# Stepwise mutation of a nanobody against a DUF3846 domain-containing protein

The target was a DUF3846 domain-containing protein from *Microbacterium sorbitolivorans*.

Target sequence: MIRGIVIPTAMEVPPRRFDASQPDAVRQAVGGLMEAIDLPKLGITMYVNESGFVERLPLNRRATWLLWQQVPSAWDRTYLVGDVALVGLTDDEGEDTSLPLVFEELVLGTHLLRVESRYEDNLSWWWNDETYDNYWEALRQAITKQALSPERCETRVAAAPTEATSPN

Starting nanobody, numbered sequentially along the chain: EVQLVESGGGLVQPGGSLRLSCTTSTSLSSFTTLGWYRQAPGKQRELVASIPPLLDILYADSMKGRFTISRDNARNTVFLEMNNLTTEDTAVYYCNARRLVSSFGVEDYWGQGTQVTVSS

All structures and outcomes described here were computed, and none was measured experimentally.

## Step 1. Position 100

The CDR3 mutation p.Leu100Val was predicted to make binding weaker than in the starting design, which remained the baseline. Valine touched the same target residues as leucine, Phe53 and Tyr79, but the main-chain hydrogen bond between binder Ser103 and target Tyr79 was lost. The shorter, β-branched side chain may have held the loop less favorably against these aromatic rings.

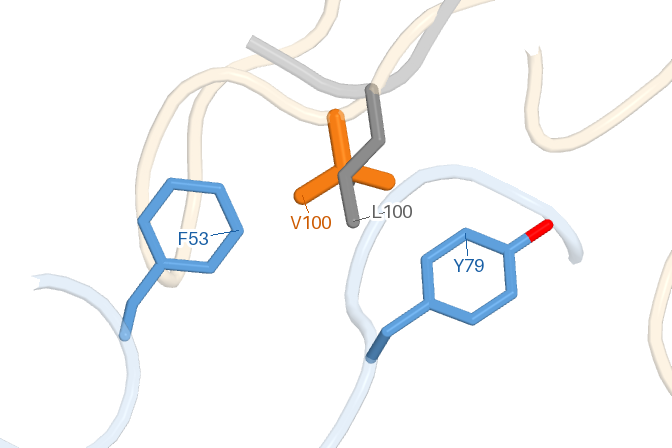
The p.Leu100Val site with target Phe53 and Tyr79, showing the old side chain in gray, the new one in orange and target residues in blue. Each close-up shows one of several predicted models, with close polar atoms joined by dashes; the text goes by what most predictions agree on, which may be fewer bonds.

## Step 2. Position 56

After p.Asp56Leu in CDR2, the binder was expected to bind far more loosely, and the mutation was dropped. Aspartate had formed a salt bridge with Arg140 on a target helix, whereas the variant could not be placed reliably on the target. Leucine cannot pair with a positive charge, which was the likely cause.

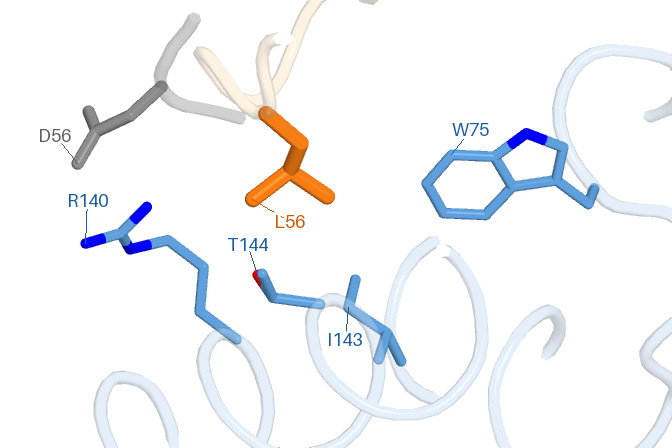
The p.Asp56Leu site with target Trp75, Arg140, Ile143 and Thr144.

## Step 3. Position 98

With p.Arg98Asn in CDR3, the target was predicted to be engaged about as well as by the baseline, which was kept. Arginine had lain against target Asp76 and formed a salt bridge with it, but also sat near the like charge of target Arg77. Asparagine offered a neutral hydrogen bond to Asp76. Relief of the repulsion may have offset the lost ion pair.

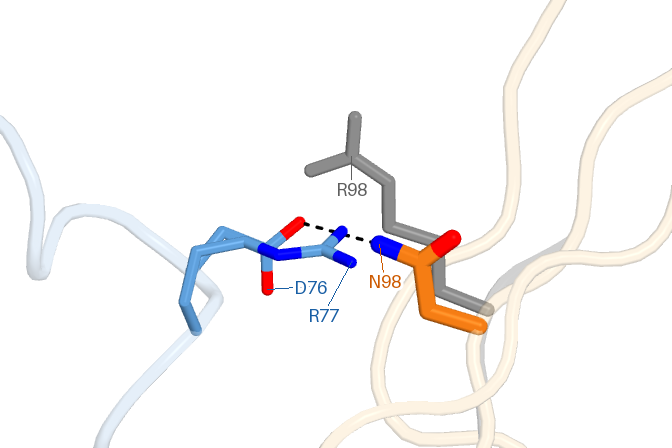
The p.Arg98Asn site with target Asp76 and Arg77.

## Step 4. Positions 103 and 105

Together, p.Ser103Tyr and p.Gly105Tyr in CDR3 made little difference to predicted binding and were not retained. Tyr103 rested against target Phe53, Tyr79, Leu80 and Val81 and hydrogen-bonded to the backbone of target Asn49, but lacked serine's main-chain bond to Tyr79. Binder position 105 only grazed target Arg77, before and after. The added contacts and the lost backbone pairing may have cancelled out.

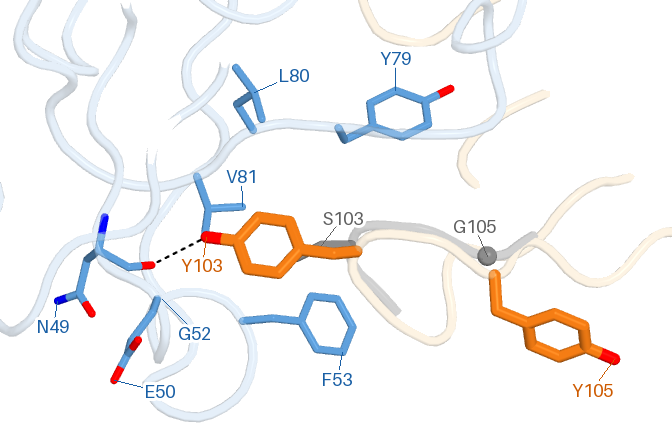
The p.Ser103Tyr and p.Gly105Tyr sites with target residues including Asn49, Phe53, Tyr79, Leu80 and Val81.

## Step 5. Positions 33 and 56

After p.Thr33His in CDR1 and p.Asp56Gln in CDR2, the binder was expected to bind much more loosely, so the baseline stood. Thr33 had hydrogen-bonded to target Asp76, and Asp56 had paired with target Arg140. No dependable complex emerged for the variant. Removing the negative charge could account for this, as in step 2, but the bulkier histidine may also have contributed.

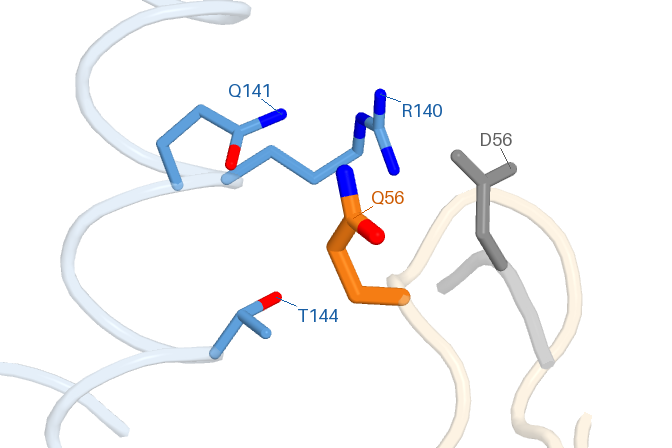
The p.Asp56Gln site with target Arg140, Gln141 and Thr144.

## Step 6. Position 54

With p.Leu54Asn in CDR2, modelled engagement of the target was far poorer than for the baseline, and the mutation was discarded. Leucine had nestled among target Arg61, Thr64, Trp68 and Tyr79, with its backbone hydrogen-bonded to target Arg61 and Trp65. The variant's placement was uncertain. Asparagine is similar in size but polar, suggesting that this partly aromatic pocket needed a nonpolar occupant.

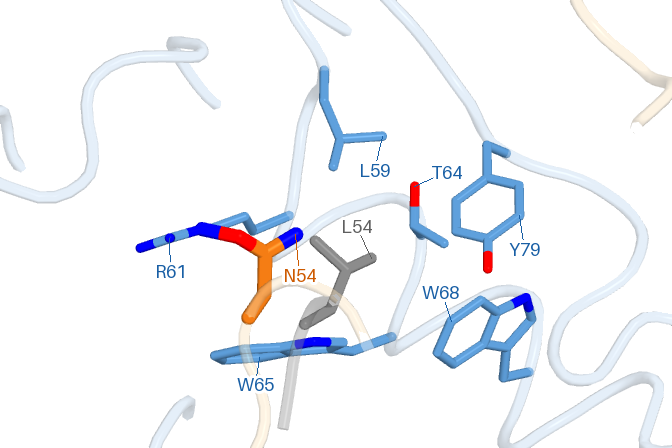
The p.Leu54Asn site with target Leu59, Arg61, Thr64, Trp65, Trp68 and Tyr79.

## Step 7. Positions 54 and 98

The pair p.Leu54Arg and p.Arg98Leu made predicted binding much weaker and was not carried forward. No trustworthy binding mode was found. Arginine at binder position 54 would have brought a long, charged side chain into the pocket beside target Arg61, while leucine at 98 could offer target Asp76 neither a salt bridge nor a side-chain hydrogen bond. Either change could have been responsible.

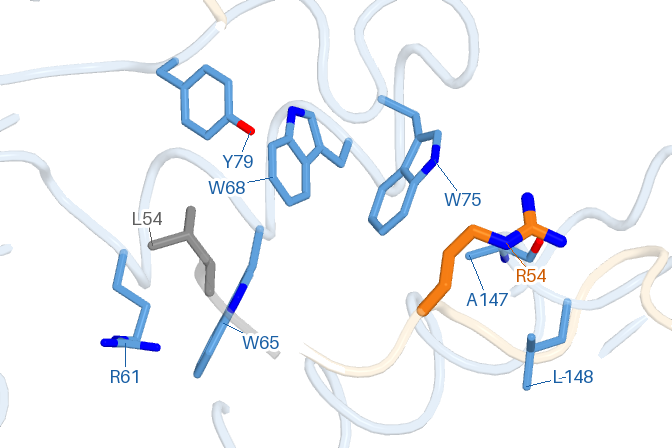
The p.Leu54Arg variant laid onto the earlier design's pose, with target residues including Arg61, Trp65, Trp68 and Tyr79.

## Step 8. Positions 103 and 105

After p.Ser103Met and p.Gly105Lys, the binder was predicted to bind more tightly, and this variant became the baseline. Met103 kept the main-chain hydrogen bond to target Tyr79 and added nonpolar contact with target Val48 and Leu80. Binder Val106 also reached Tyr79, while Lys105, like glycine, scarcely met target Arg77. Flexible methionine may have filled space without upsetting the backbone pairing, unlike tyrosine in step 4, although neither mutation was tested alone.

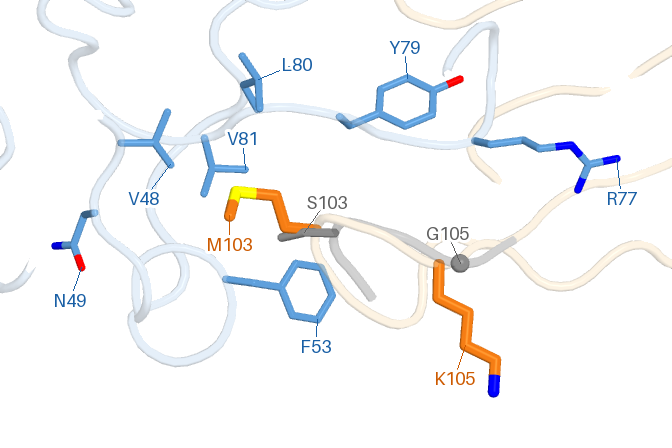
The p.Ser103Met and p.Gly105Lys sites with target residues including Val48, Arg77, Tyr79 and Leu80.

## Step 9. Position 59

With p.Tyr59Leu in CDR2, the target was predicted to be engaged far less well than by the baseline, which was kept. Leucine sat against target Leu148, which tyrosine had only brushed, and binder Thr32 gained contact with target Tyr79. However, binder Leu58 lost its contact with target Trp75. Tyrosine may have supported the local shape of the nanobody, but the contacts did not fully explain so large a drop.

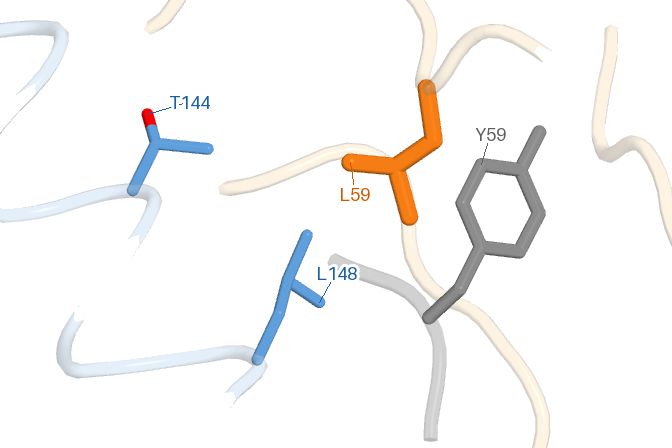
The p.Tyr59Leu site with target Thr144 and Leu148, with the old binder laid onto the new pose.

## Step 10. Position 101

The CDR3 mutation p.Val101Leu made predicted binding stronger and was adopted into the baseline. Both side chains made only marginal contact with target Phe53. The differences lay nearby: binder Met103 gained target Glu50 and Val81, and binder Phe104 gained target Ile37, while binder Val106 moved off target Tyr79. The benefit therefore appeared indirect, perhaps arising from a reseating of the loop.

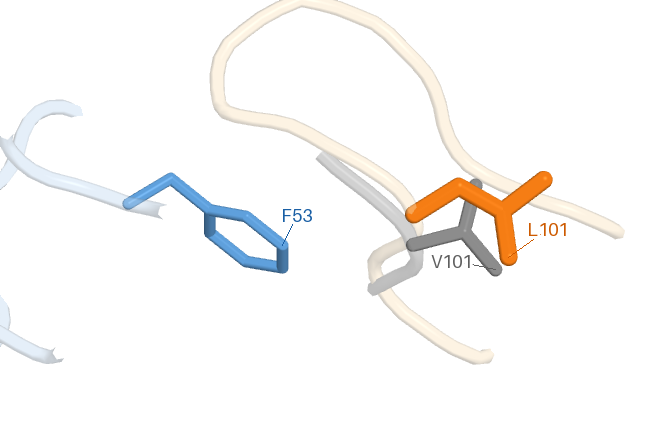
The p.Val101Leu site with target Phe53.

## Step 11. Position 102

After p.Ser102Thr in CDR3, the binder was expected to bind much as before, and serine was retained. Both residues lay at the fringe of target Phe53, so the extra methyl group apparently had little to contribute. A contact between binder Leu54 and target Leu59 disappeared without evident cost.

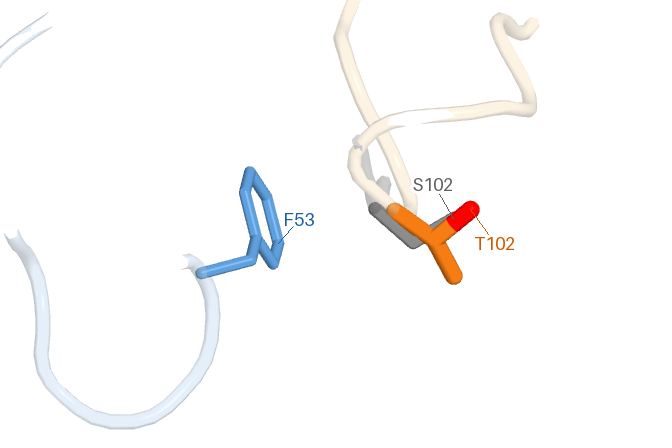
The p.Ser102Thr site with target Phe53.

## Step 12. Position 58

With p.Leu58Ile in CDR2, modelled engagement was poorer than for the baseline, and the mutation was set aside. Isoleucine kept the contact with target Trp75 and added target Leu148, and binder Arg98 gained a hydrogen bond to the backbone of target Asp76. However, binder Thr33 lost a hydrogen bond to target Tyr79, and binder Leu54 and Met103 lost contact with target Leu59 and Val81, respectively. The altered branching may have shifted the binder's fit across the site.

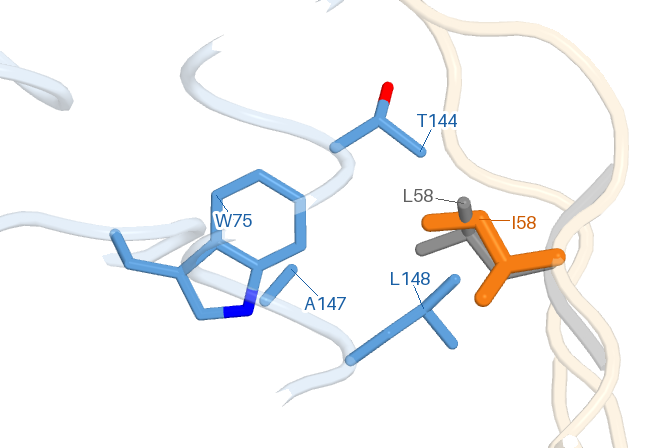
The p.Leu58Ile site with target Trp75, Thr144, Ala147 and Leu148.

## Step 13. Position 56

The mutation p.Asp56Glu made predicted binding weaker, leaving the baseline unchanged. Although it kept the negative charge, glutamate hardly reached target Arg140 and formed no salt bridge. Binder Leu54 also lost contact with target Leu59. The extra methylene probably misplaced the carboxylate, suggesting that length mattered here as well as charge.

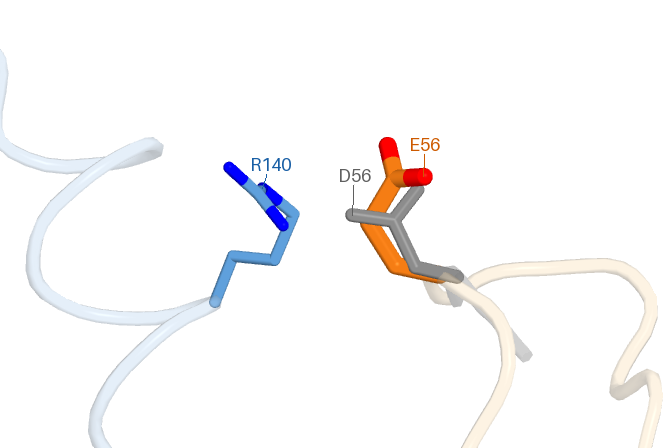
The p.Asp56Glu site with target Arg140.

## Step 14. Position 53

After p.Pro53Ser in CDR2, the binder was predicted to bind more tightly, and the variant became the new baseline. Proline had rested on target Tyr79, whereas serine only skimmed that residue and target Arg61. Binder Thr32 now lay against Tyr79, and binder Leu54 lost contact with target Leu59. Removing the rigid proline ring may have let the loops settle more favorably, though the contacts alone did not establish this.

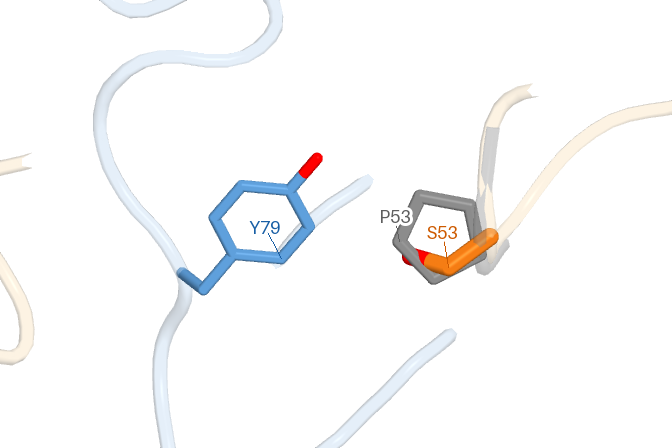
The p.Pro53Ser site with target Tyr79.

## Step 15. Position 32

With p.Thr32Gln in CDR1, the target was expected to be engaged about as well as by the baseline, so threonine stayed. Glutamine preserved the contact with target Tyr79, while binder Met103 lost its contact with target Glu50. The position seemed to accommodate either polar side chain, with no advantage from the longer one.

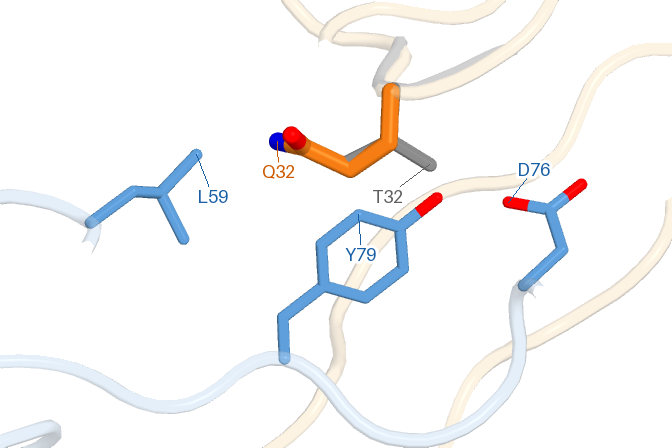
The p.Thr32Gln site with target Leu59, Asp76 and Tyr79.

## Step 16. Positions 103 and 106

In combination, p.Met103Arg and p.Val106Gln in CDR3 made predicted binding far weaker and were rejected. Arg103 formed a salt bridge with target Glu35 and touched target Thr78, but gave up methionine's contacts with target Val48, Glu50, Leu80 and Val81, along with the main-chain bond to target Tyr79. Gln106 lay against target Arg77, as valine had. Binder Phe104 lost contact with Glu35, and binder Arg98 gained a hydrogen bond to the backbone of target Asp76. The new polar interactions apparently did not compensate for vacating the nonpolar patch, although the two mutations were not separated.

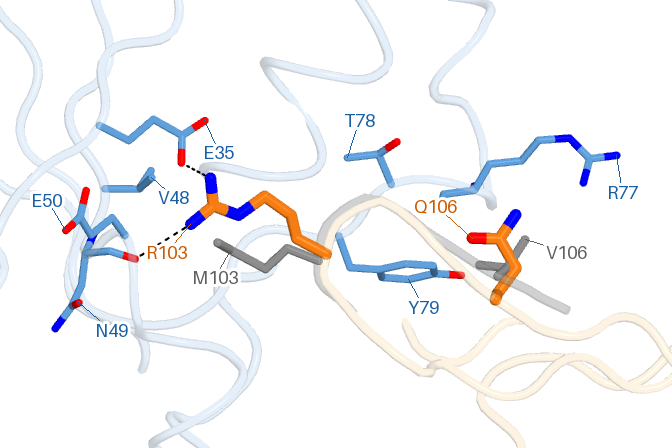
The p.Met103Arg and p.Val106Gln sites with target residues including Glu35, Val48, Arg77, Thr78 and Tyr79.

## Step 17. Positions 54 and 101

After p.Leu54Ile and p.Leu101Val, the binder was predicted to bind about as before, and the baseline was kept. Ile54 occupied the same pocket as leucine and added side-chain contact with target Trp65, keeping the backbone hydrogen bond to Trp65 but not to target Arg61. Binder Leu55 gained contact with target Trp68. Val101 remained peripheral to target Phe53, and binder Met103 lost target Glu50 and Val81, reversing gains from step 10. The pocket evidently tolerated another aliphatic residue, though opposing effects of the two mutations could have been masked.

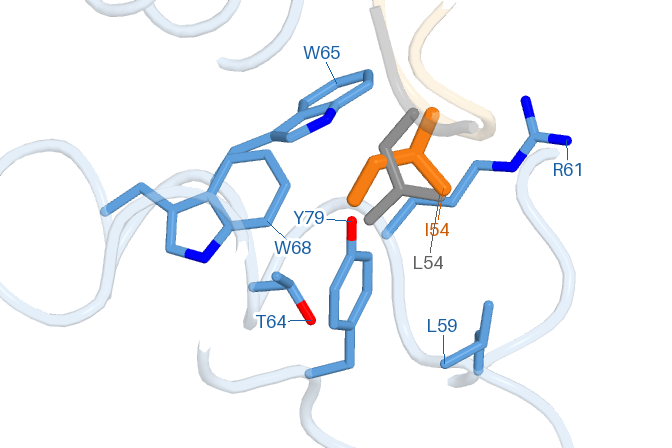
The p.Leu54Ile site with target Leu59, Arg61, Thr64, Trp65, Trp68 and Tyr79.

## Step 18. Positions 59 and 101

With p.Tyr59Phe and p.Leu101Gly in place, predicted engagement was far poorer than for the baseline, and neither was kept. The variant had no reliably modelled position on the target. Binder Tyr59 and Leu101 had made only slight contact with target Leu148 and Phe53, respectively, so direct contacts did not explain the result. Loss of the tyrosine hydroxyl, or added CDR3 flexibility from glycine, may have disturbed the binder's own conformation.

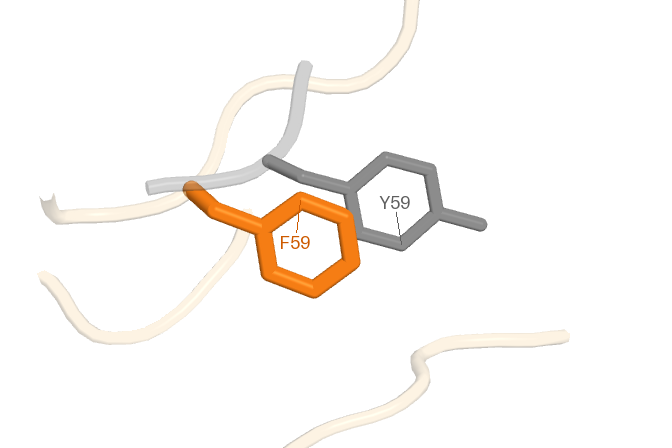
The p.Tyr59Phe site, with no target residue close enough to be drawn.

## Final design and preferences of the target

The best design was the baseline established in step 14, carrying p.Pro53Ser, p.Val101Leu, p.Ser103Met and p.Gly105Lys. It was predicted to bind far better than the starting nanobody, with a confidently modelled interface.

Final sequence: EVQLVESGGGLVQPGGSLRLSCTTSTSLSSFTTLGWYRQAPGKQRELVASIPSLLDILYADSMKGRFTISRDNARNTVFLEMNNLTTEDTAVYYCNARRLLSMFKVEDYWGQGTQVTVSS

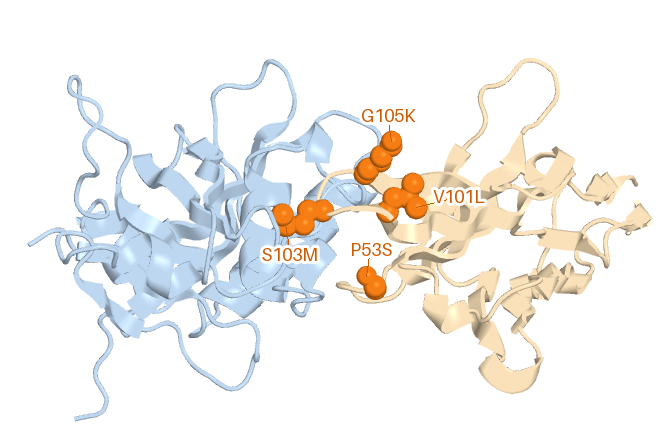
The whole final complex, with the target in pale blue, the binder in pale orange and side chains that differ from the start as orange spheres.

In CDR2, the predictions favored an aliphatic residue at position 54, in the pocket formed by target Arg61, Thor64, Trp65, Trp68 and Tyr79. Binder Leu55 extended this nonpolar surface to target Trp65, Trp75 and Ile143, and leucine was preferred to isoleucine at 58, against Trp75. Aspartate suited binder position 56, opposite target Arg140, better than any replacement tried, and serine was favored over proline at 53.

In CDR3, they favored leucine over valine at 100, against target Phe53 and Tyr79, and at the more peripheral 101. Methionine at 103, introduced alongside Lys105, combined contact with target Val48, Leu80 and Val81 with backbone pairing to Tyr79. The charged target loop was met by binder Thr33 and Arg98 at Asp76, where asparagine at 98 served about equally well, and by binder Asp108 at Arg77.

The predictions argued against polar or charged residues at binder position 54, against neutralizing or lengthening Asp56, and against trading the nonpolar contacts and backbone bond at 103 for a salt bridge. They also favored keeping binder Tyr59, despite its minimal contact with the target, because both variants that replaced it fared much worse.